Minibinder variants against a Staphylococcus zinc ribbon domain-containing protein

Target, a zinc ribbon domain-containing protein from Staphylococcus: MSSSPDKNMDARKIERKFLKGLKKHINSIIKELLELYPHPRVFVIGKGSSINKEDSIYGKVFAMTHKCLYKAIEDYDEIVLVDEQFTSLICPRCNHKNKKNRTRNNHFHCQSCGYENPNDNVVASYNIAQRFWENNVTGKK

Starting binder: MPDRRIIIIYLNPDGRLVVAAAEDPEDRDGRLVFRMYAELFDLPLEELAALPDPEEFRRRSREAHERAERERYEFPPPPR

The predicted pose of the binder on its target:
Amino acid sequence: MSSSPDKNMDARKIERKFLKGLKKHINSIIKELLELYPHPRVFVIGKGSSINKEDSIYGKVFAMTHKCLYKAIEDYDEIVLVDEQFTSLICPRCNHKNKKNRTRNNHFHCQSCGYENPNDNVVASYNIAQRFWENNVTGKK
Amino acid sequence: MPDRRIIIIYLNPDGRLVVAAAEDPEDRDGRLVFRMYAELFDLPLEELAALPDPEEFRRRSREAHERAERERYEFPPPPR
Repeated sequence: MSSSPDKNMDARKIERKFLKGLKKHINSIIKELLELYPHPRVFVIGKGSSINKEDSIYGKVFAMTHKCLYKAIEDYDEIVLVDEQFTSLICPRCNHKNKKNRTRNNHFHCQSCGYENPNDNVVASYNIAQRFWENNVTGKK
Repeated sequence: MPDRRIIIIYLNPDGRLVVAAAEDPEDRDGRLVFRMYAELFDLPLEELAALPDPEEFRRRSREAHERAERERYEFPPPPR
């Protein structure tokens, strides 16, 4: 199916409507997080670099999330961007990195040391926290 | 002083929005150990955008938070 210039304008309209609708819910996420987690706190946002670059929508979503968060936080709040690429593939026990560590049903199984976790988001979240800590605590900011 | 919360927001490789939280790590026997909350929610962006109103999301987030508090864990797990 090929697209014409008129169809490209229609695709942009659909994308804008999607982003506008999503913005409401992202603001709601942020509001809830501010209520759940009072100070002291820091917000760590993935750069979106683990997302398929051929679909630019995800880059726009992360830019929008960052902008919404900056508008909502207090003057002394901190936001830190972290590269989340490959974090679901790195073993939290032995640091082995392998595409095969992520198995079916979002399970994690380290091919080197055998560490398992039924939820690869848990592994990724830890690795992101670790990257935040290493990049933001061990040296000058 | 209360422990600082690290609130983590990212898209996973499947295009799902993940929110998780941790506390600053503790040094245990030369290892840095984080107290992690399980993800607060894990939703594809299309499903998130299709929710009828933001109050439904707030209810889901609070339920996810209560679950994460019950299931929080230490990472990395100790070697043994």

All structures and binding outcomes here are predicted by computation, and none is measured.

Should the binder carry Phe75→Tyr, its predicted affinity holds steady. Phe75, in a binder loop, rests against target Pro92, Val122 and Tyr126. Tyrosine gives up Pro92 and adds a hydrogen bond to target Asn117, apparently an even trade. The starting design remains the parent, the best design so far, on which each variant is built.

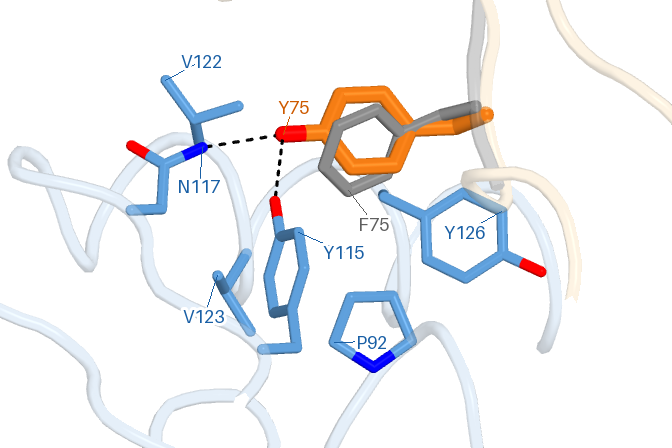
Phe75→Tyr, with the old side chain gray, the new one orange, and target residues including Pro92, Asn117, Val122 and Tyr126 blue. In every panel, a dashed line is a polar contact in that particular model; only those that persist from model to model count as bonds in the text.

Ser61→Val improves predicted target engagement relative to the parent. In the binder's second helix, serine touches only target Glu32, while valine also reaches Ile29 on the same target helix. Covering that nonpolar side chain with another probably explains the gain. This variant becomes the parent.

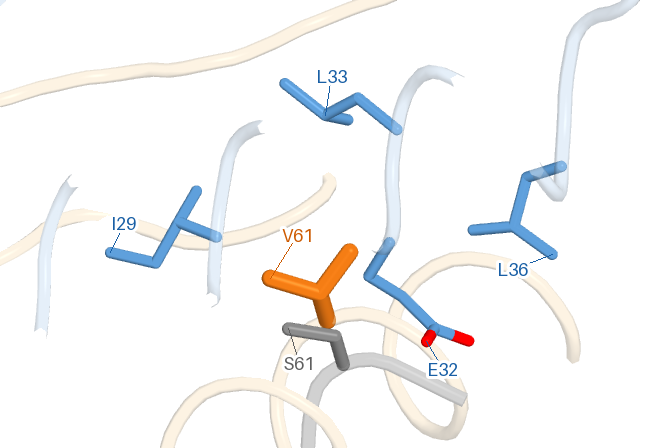
Ser61→Val beside target Ile29, Glu32, Leu33 and Leu36.

Ile8→His with Phe34→His is modelled as a neutral pair of changes. In the binder's first strand, position 8 keeps target Ile128 and exchanges Ala129 for Val44. In its fourth strand, Phe34 spans target Tyr126, Ala129, Gln130 and Trp133, whereas histidine retains only Tyr126. The contacts do not explain why that loss is tolerated, and the parent stays.

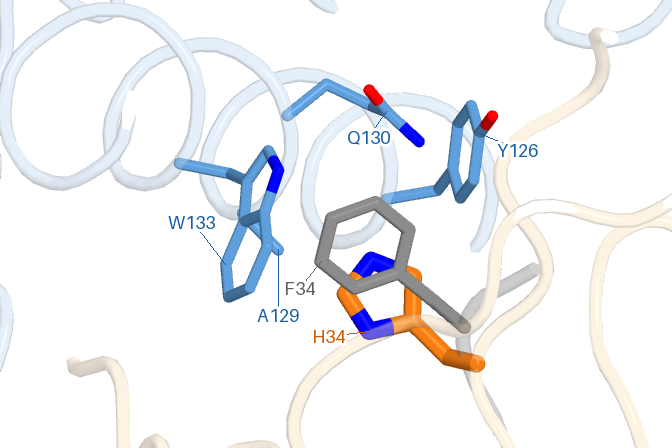
Phe34→His against target Tyr126, Ala129, Gln130 and Trp133.

Predicted affinity following Asp42→Asn is maintained. Aspartate in the binder's fifth strand hydrogen-bonds to target Asn121, which asparagine only grazes. Neither that bond nor the negative charge seems essential. The change is not carried forward.

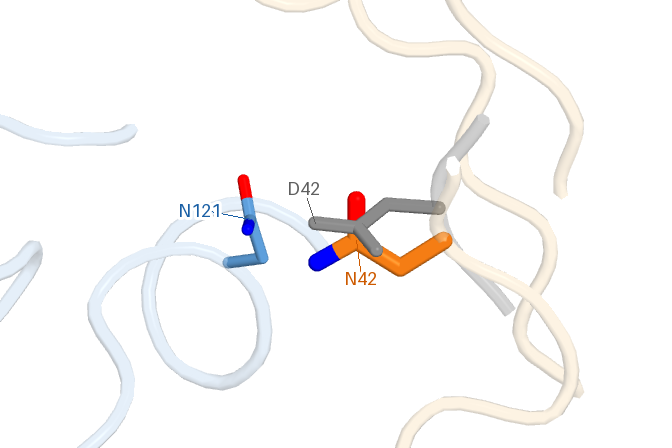
Asp42→Asn next to target Asn121.

If the binder carries Ile7→Thr, Asp14→Asn and Phe75→Val, its affinity is expected to fall. Threonine preserves the first strand's backbone hydrogen bonds to target Val42 and Val44 and still touches Leu33 and Phe43, but loses Tyr37 and Arg41. Binder loop residue 14 trades a salt bridge with target Arg102 for a hydrogen bond to Asn106. Valine at 75 keeps only target Tyr126, and the binder's neighboring Pro76 and Pro77 also lose contacts. Reduced nonpolar coverage and the missing charge pair could both contribute, so no single change takes the blame. The parent is retained.

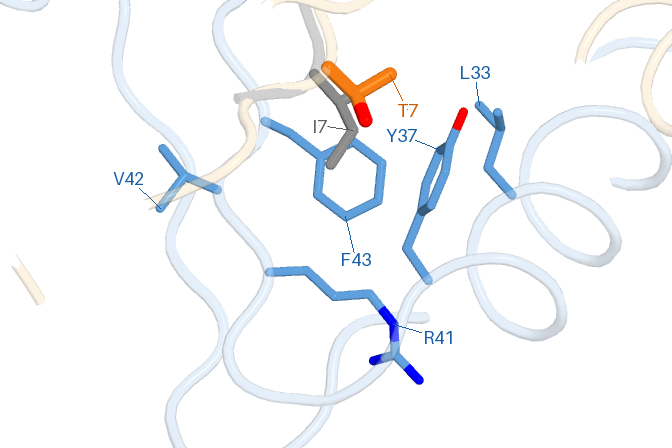
Ile7→Thr among target Leu33, Tyr37, Arg41, Val42 and Phe43.

With Ile8→Leu, computed target engagement is comparable to the parent's. Leucine keeps target Ala129, leaves Ile128 and picks up Val44 and Ser125, while binder Phe34 loses target Trp133. Together with the histidine variant, this suggests that position 8 accepts several shapes. The parent keeps isoleucine.

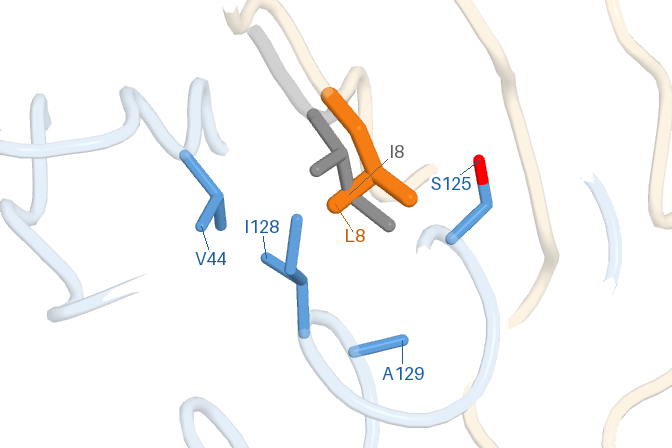
Ile8→Leu near target Val44, Ser125, Ile128 and Ala129.

Tyr10→Arg with Leu11→Met is predicted to be neutral. In the binder's first strand, Tyr10 lies along target Ala124, Ser125 and Ile128 and hydrogen-bonds to Ser125 and the Asn121 backbone. Arginine keeps Ile128, bonds to Asn121 and forms a salt bridge with target Glu84, which may make up for the lost ring. Position 11 shifts from target Tyr58 to target Val61. Neither change is kept.

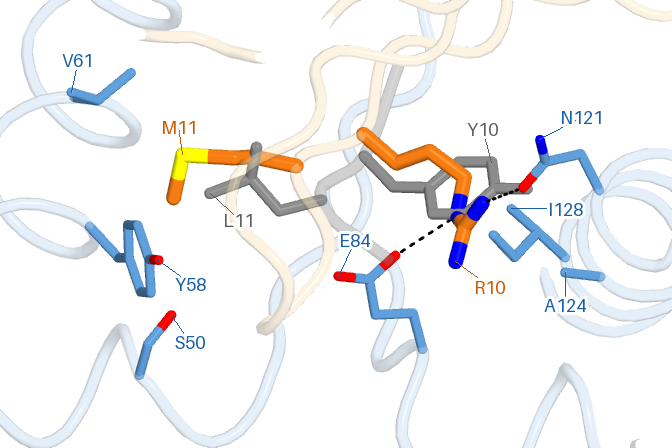
Tyr10→Arg and Leu11→Met with target Tyr58, Val61, Glu84, Asn121 and Ile128.

Following Glu39→Pro and Phe41→Leu, modelled affinity increases over the parent's. Glu39, in a binder loop, hydrogen-bonds to target Asn119 and Asn121, whereas proline sits against Val122. In the fifth strand, leucine meets target Ile29 just as phenylalanine does. Proline may stiffen the loop while adding nonpolar contact, or leucine may fit more comfortably, but neither is tested alone. Both changes enter the parent.

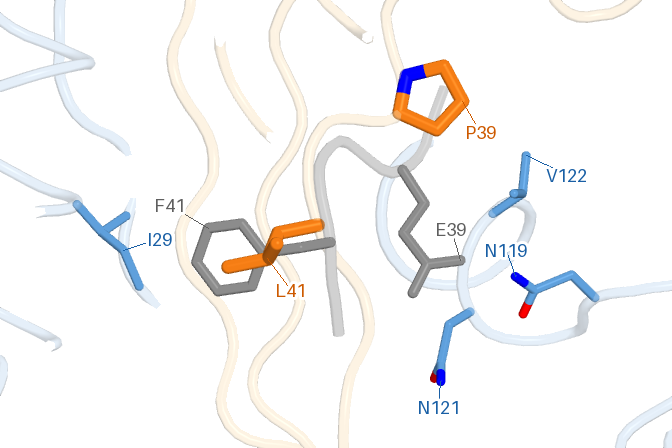
Glu39→Pro and Phe41→Leu with target Ile29, Asn119, Asn121 and Val122.

Should the binder carry Arg5→Tyr, Tyr10→Phe and Phe57→Val, its predicted affinity rises. Tyrosine at 5 keeps the first strand's backbone bonds to target Pro40 and Val42 and extends its contact from target Tyr37 to Pro38, a plausible gain because aromatic rings pair well with proline. Position 10, which touches target Glu84, Ala124 and Ile128 in this parent, sheds its hydroxyl and exchanges Glu84 for Ser125. In the second helix, valine at 57 retains target His25 and Ile29. Its smaller size may let neighbors settle closer, since binder Leu48 now reaches Ile29 and binder Leu51 leans on His25. The contributions cannot be separated, and all three changes are carried forward.

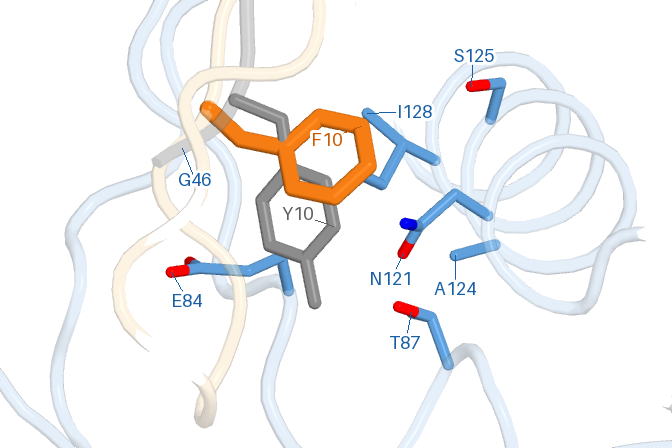
Tyr10→Phe near target Glu84, Asn121, Ala124, Ser125 and Ile128.

Ile7→Phe with Pro76→Lys reduces predicted engagement relative to the parent. Phenylalanine touches the same target residues as isoleucine, yet binder Arg4, Ile6 and Leu11 lose target Phe132, Val42 and Ile51, respectively, perhaps because the larger ring displaces the strand. Lysine at 76 loses proline's contact with target Tyr126 and finds no lasting partner. Either change could be responsible, and both are dropped.

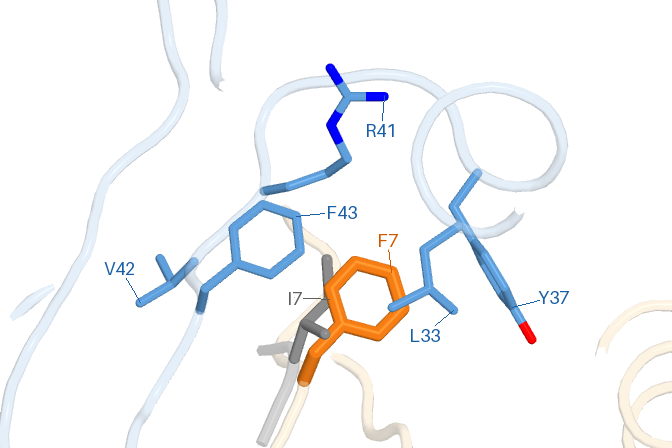
Ile7→Phe among target Leu33, Tyr37, Arg41, Val42 and Phe43.

Leu11→Ile with Leu48→Ala is computed to make little difference. Position 11 keeps target Val61 but loses Ile51. In the binder's first helix, Leu48 fits against target Leu22, His25 and Ile29, while alanine only brushes the first two. Binder Leu45 gains target Phe18, which might offset part of the loss. The parent is unchanged.

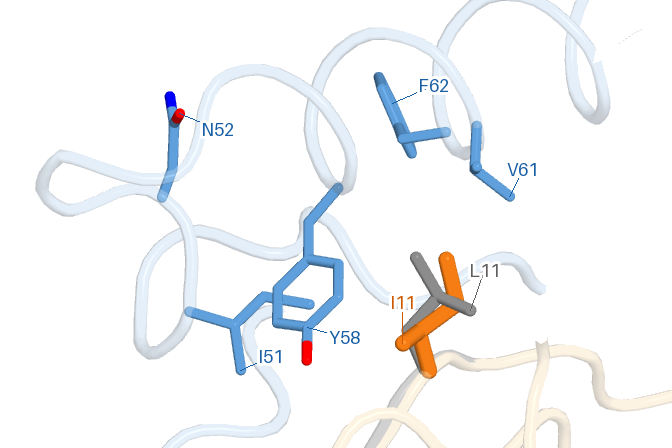
Leu11→Ile beside target Ile51, Tyr58, Val61 and Phe62.

Expected affinity after Ile9→Phe and Phe75→Leu stays at the parent's level. Binder Ile9 contributes backbone bonds to target Val44 and Gly46. Phenylalanine keeps them and reaches a nonpolar patch of target Ile30, Leu33, Thr65 and Leu69. Leucine at 75 holds target Pro92 and Tyr126 but loses Val122. A gain and a loss may cancel, or both may be minor. Neither change is adopted.

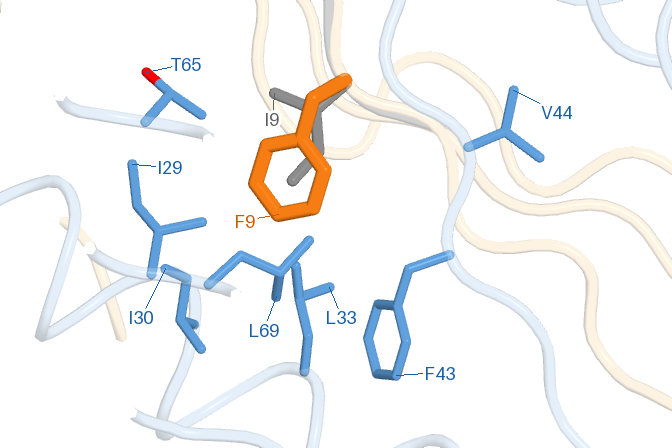
Ile9→Phe with target Ile30, Leu33, Val44, Thr65 and Leu69.

If the binder takes Tyr5→Pro and Val61→Ile, its affinity is predicted to fall. Proline still touches target Tyr37 and Pro38 and adds Arg41, but it has no amide hydrogen, and the backbone bond to target Pro40 disappears. Binder Arg4, Ile6 and Leu11 lose contacts too. Isoleucine at 61 keeps target Glu32 and reaches Ile29, which valine no longer touches in this parent. Disrupted strand pairing is the likelier cause, though it is not isolated. The parent stands.

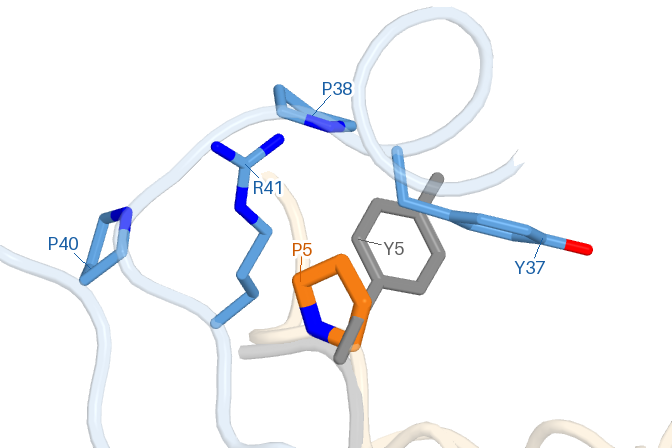
Tyr5→Pro beside target Tyr37, Pro38, Pro40 and Arg41.

Val18→Ile with Val57→Leu leaves modelled engagement comparable to the parent's. Position 18, in the binder's second strand, still meets target Asn121, and position 57 still meets target His25 and Ile29. The larger side chains find no new partners, which may be why they add nothing. Both valines stay.

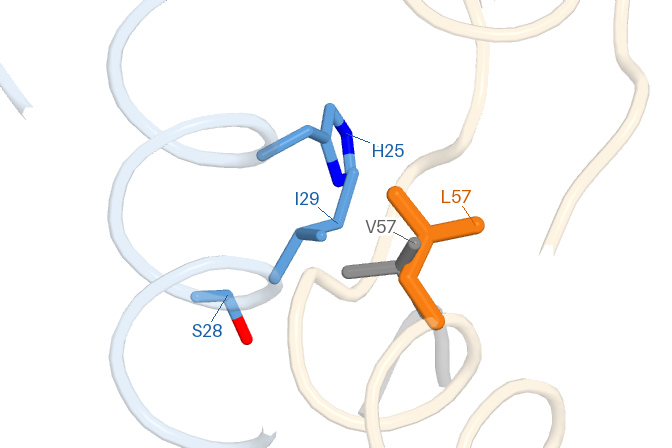
Val57→Leu against target His25, Ser28 and Ile29.

Ile9→Thr with Ala21→Phe is probably neutral, according to the prediction. Threonine preserves the backbone bonds to target Val44 and Gly46, suggesting that position 9 acts mainly through its backbone. In the binder's second strand, phenylalanine at 21 touches only target Tyr37, as alanine does. Neither change passes to the parent.

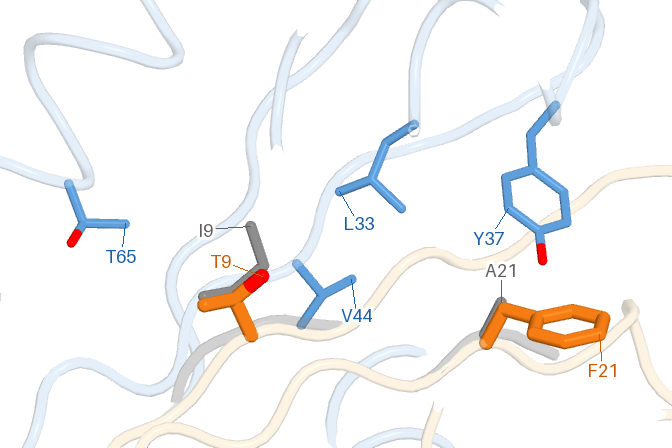
Ile9→Thr and Ala21→Phe with target Leu33, Tyr37, Val44 and Thr65.

Following Ile9→His, Leu11→Trp and Asp24→Arg, computed affinity decreases. Histidine keeps the backbone bonds and touches target Thr65, bringing a polar ring near a largely nonpolar patch. Tryptophan retains target Val61 and swaps Ile51 for Tyr58. Binder loop residue 24 stays on target Trp133 despite its reversed charge. The binder's N-terminal contacts also shift: Pro2 and Asp3 gain partners, while Arg4 loses target Arg41, Val42 and Phe132. Polarity, bulk or charge could each be at fault, and the variant is set aside.

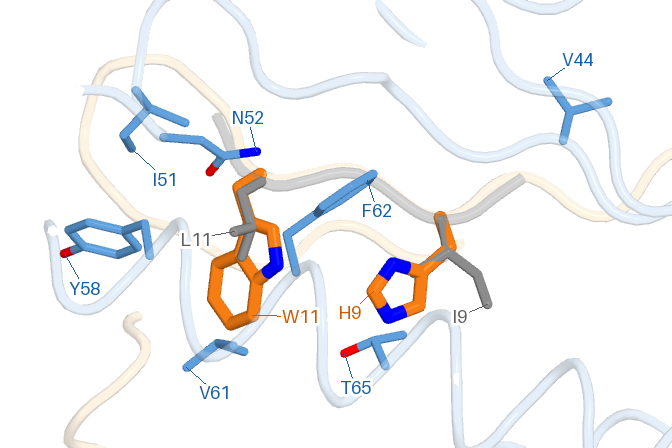
Leu11→Trp and Ile9→His with target Val44, Ile51, Tyr58, Val61 and Thr65.

Should the binder carry Glu46→Tyr, its expected affinity holds steady. Glutamate in the binder's first helix only skims target Phe18 and Tyr58, and tyrosine makes just a glancing contact with Phe18. The position seems too peripheral to matter, and the parent keeps glutamate.

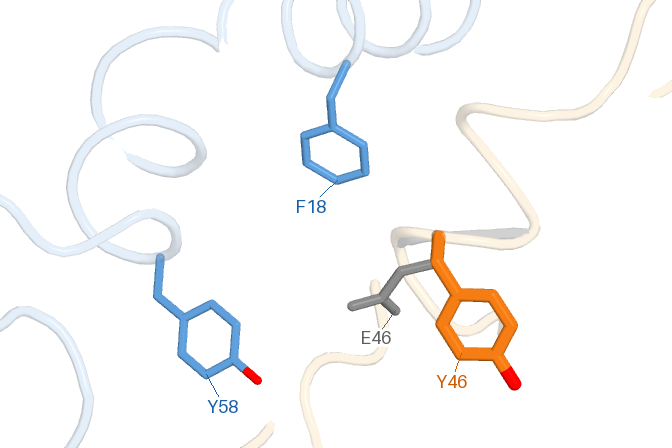
Glu46→Tyr near target Phe18 and Tyr58.

The best design overall is: MPDRYIIIIFLNPDGRLVVAAAEDPEDRDGRLVFRMYAPLLDLPLEELAALPDPEEVRRRVREAHERAERERYEFPPPPR

It carries Arg5→Tyr, Tyr10→Phe, Glu39→Pro, Phe41→Leu, Phe57→Val and Ser61→Val. It is predicted to be a far better binder than the starting design, and its interface is modelled with confidence.

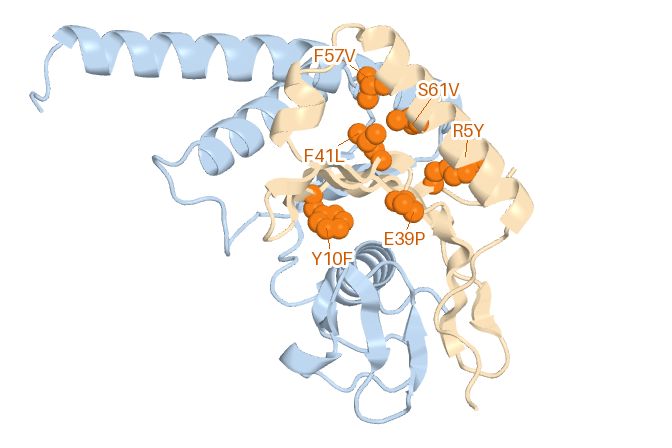
The final complex, with the target pale blue, the binder pale orange and the side chains that differ from the start as orange spheres.

The predictions favor a binder whose first strand pairs with the target's, with positions 5, 7 and 9 making backbone hydrogen bonds to target Pro40, Val42, Val44 and Gly46. In the favored design, this strand has aromatic rings at 5 and 10, facing target Tyr37 and Pro38 and the helix around Ile128, and isoleucine at 7, against target Leu33 and Phe43. Around target His25, Ile29 and Glu32, the predictions favor modest aliphatic side chains: valine at binder 61, the only gain traced to one change, along with leucine at 41 and valine at 57. Proline at binder 39 and phenylalanine at 75 cover target Val122. Salt bridges from binder Asp14 to target Arg102, and from binder Arg58 and Arg62 to target Glu32, persist but are not tested separately.

Binder positions 8, 42 and 46 tolerate the changes tried, and added bulk at 18, 21 or 57 brings no predicted benefit. The predictions argue against proline at 5, threonine or phenylalanine at 7, giving up the charge pair at 14, stripping contacts from 75 and 76, and combining His9, Trp11 and Arg24, although each of these cautions rests on a variant with several changes.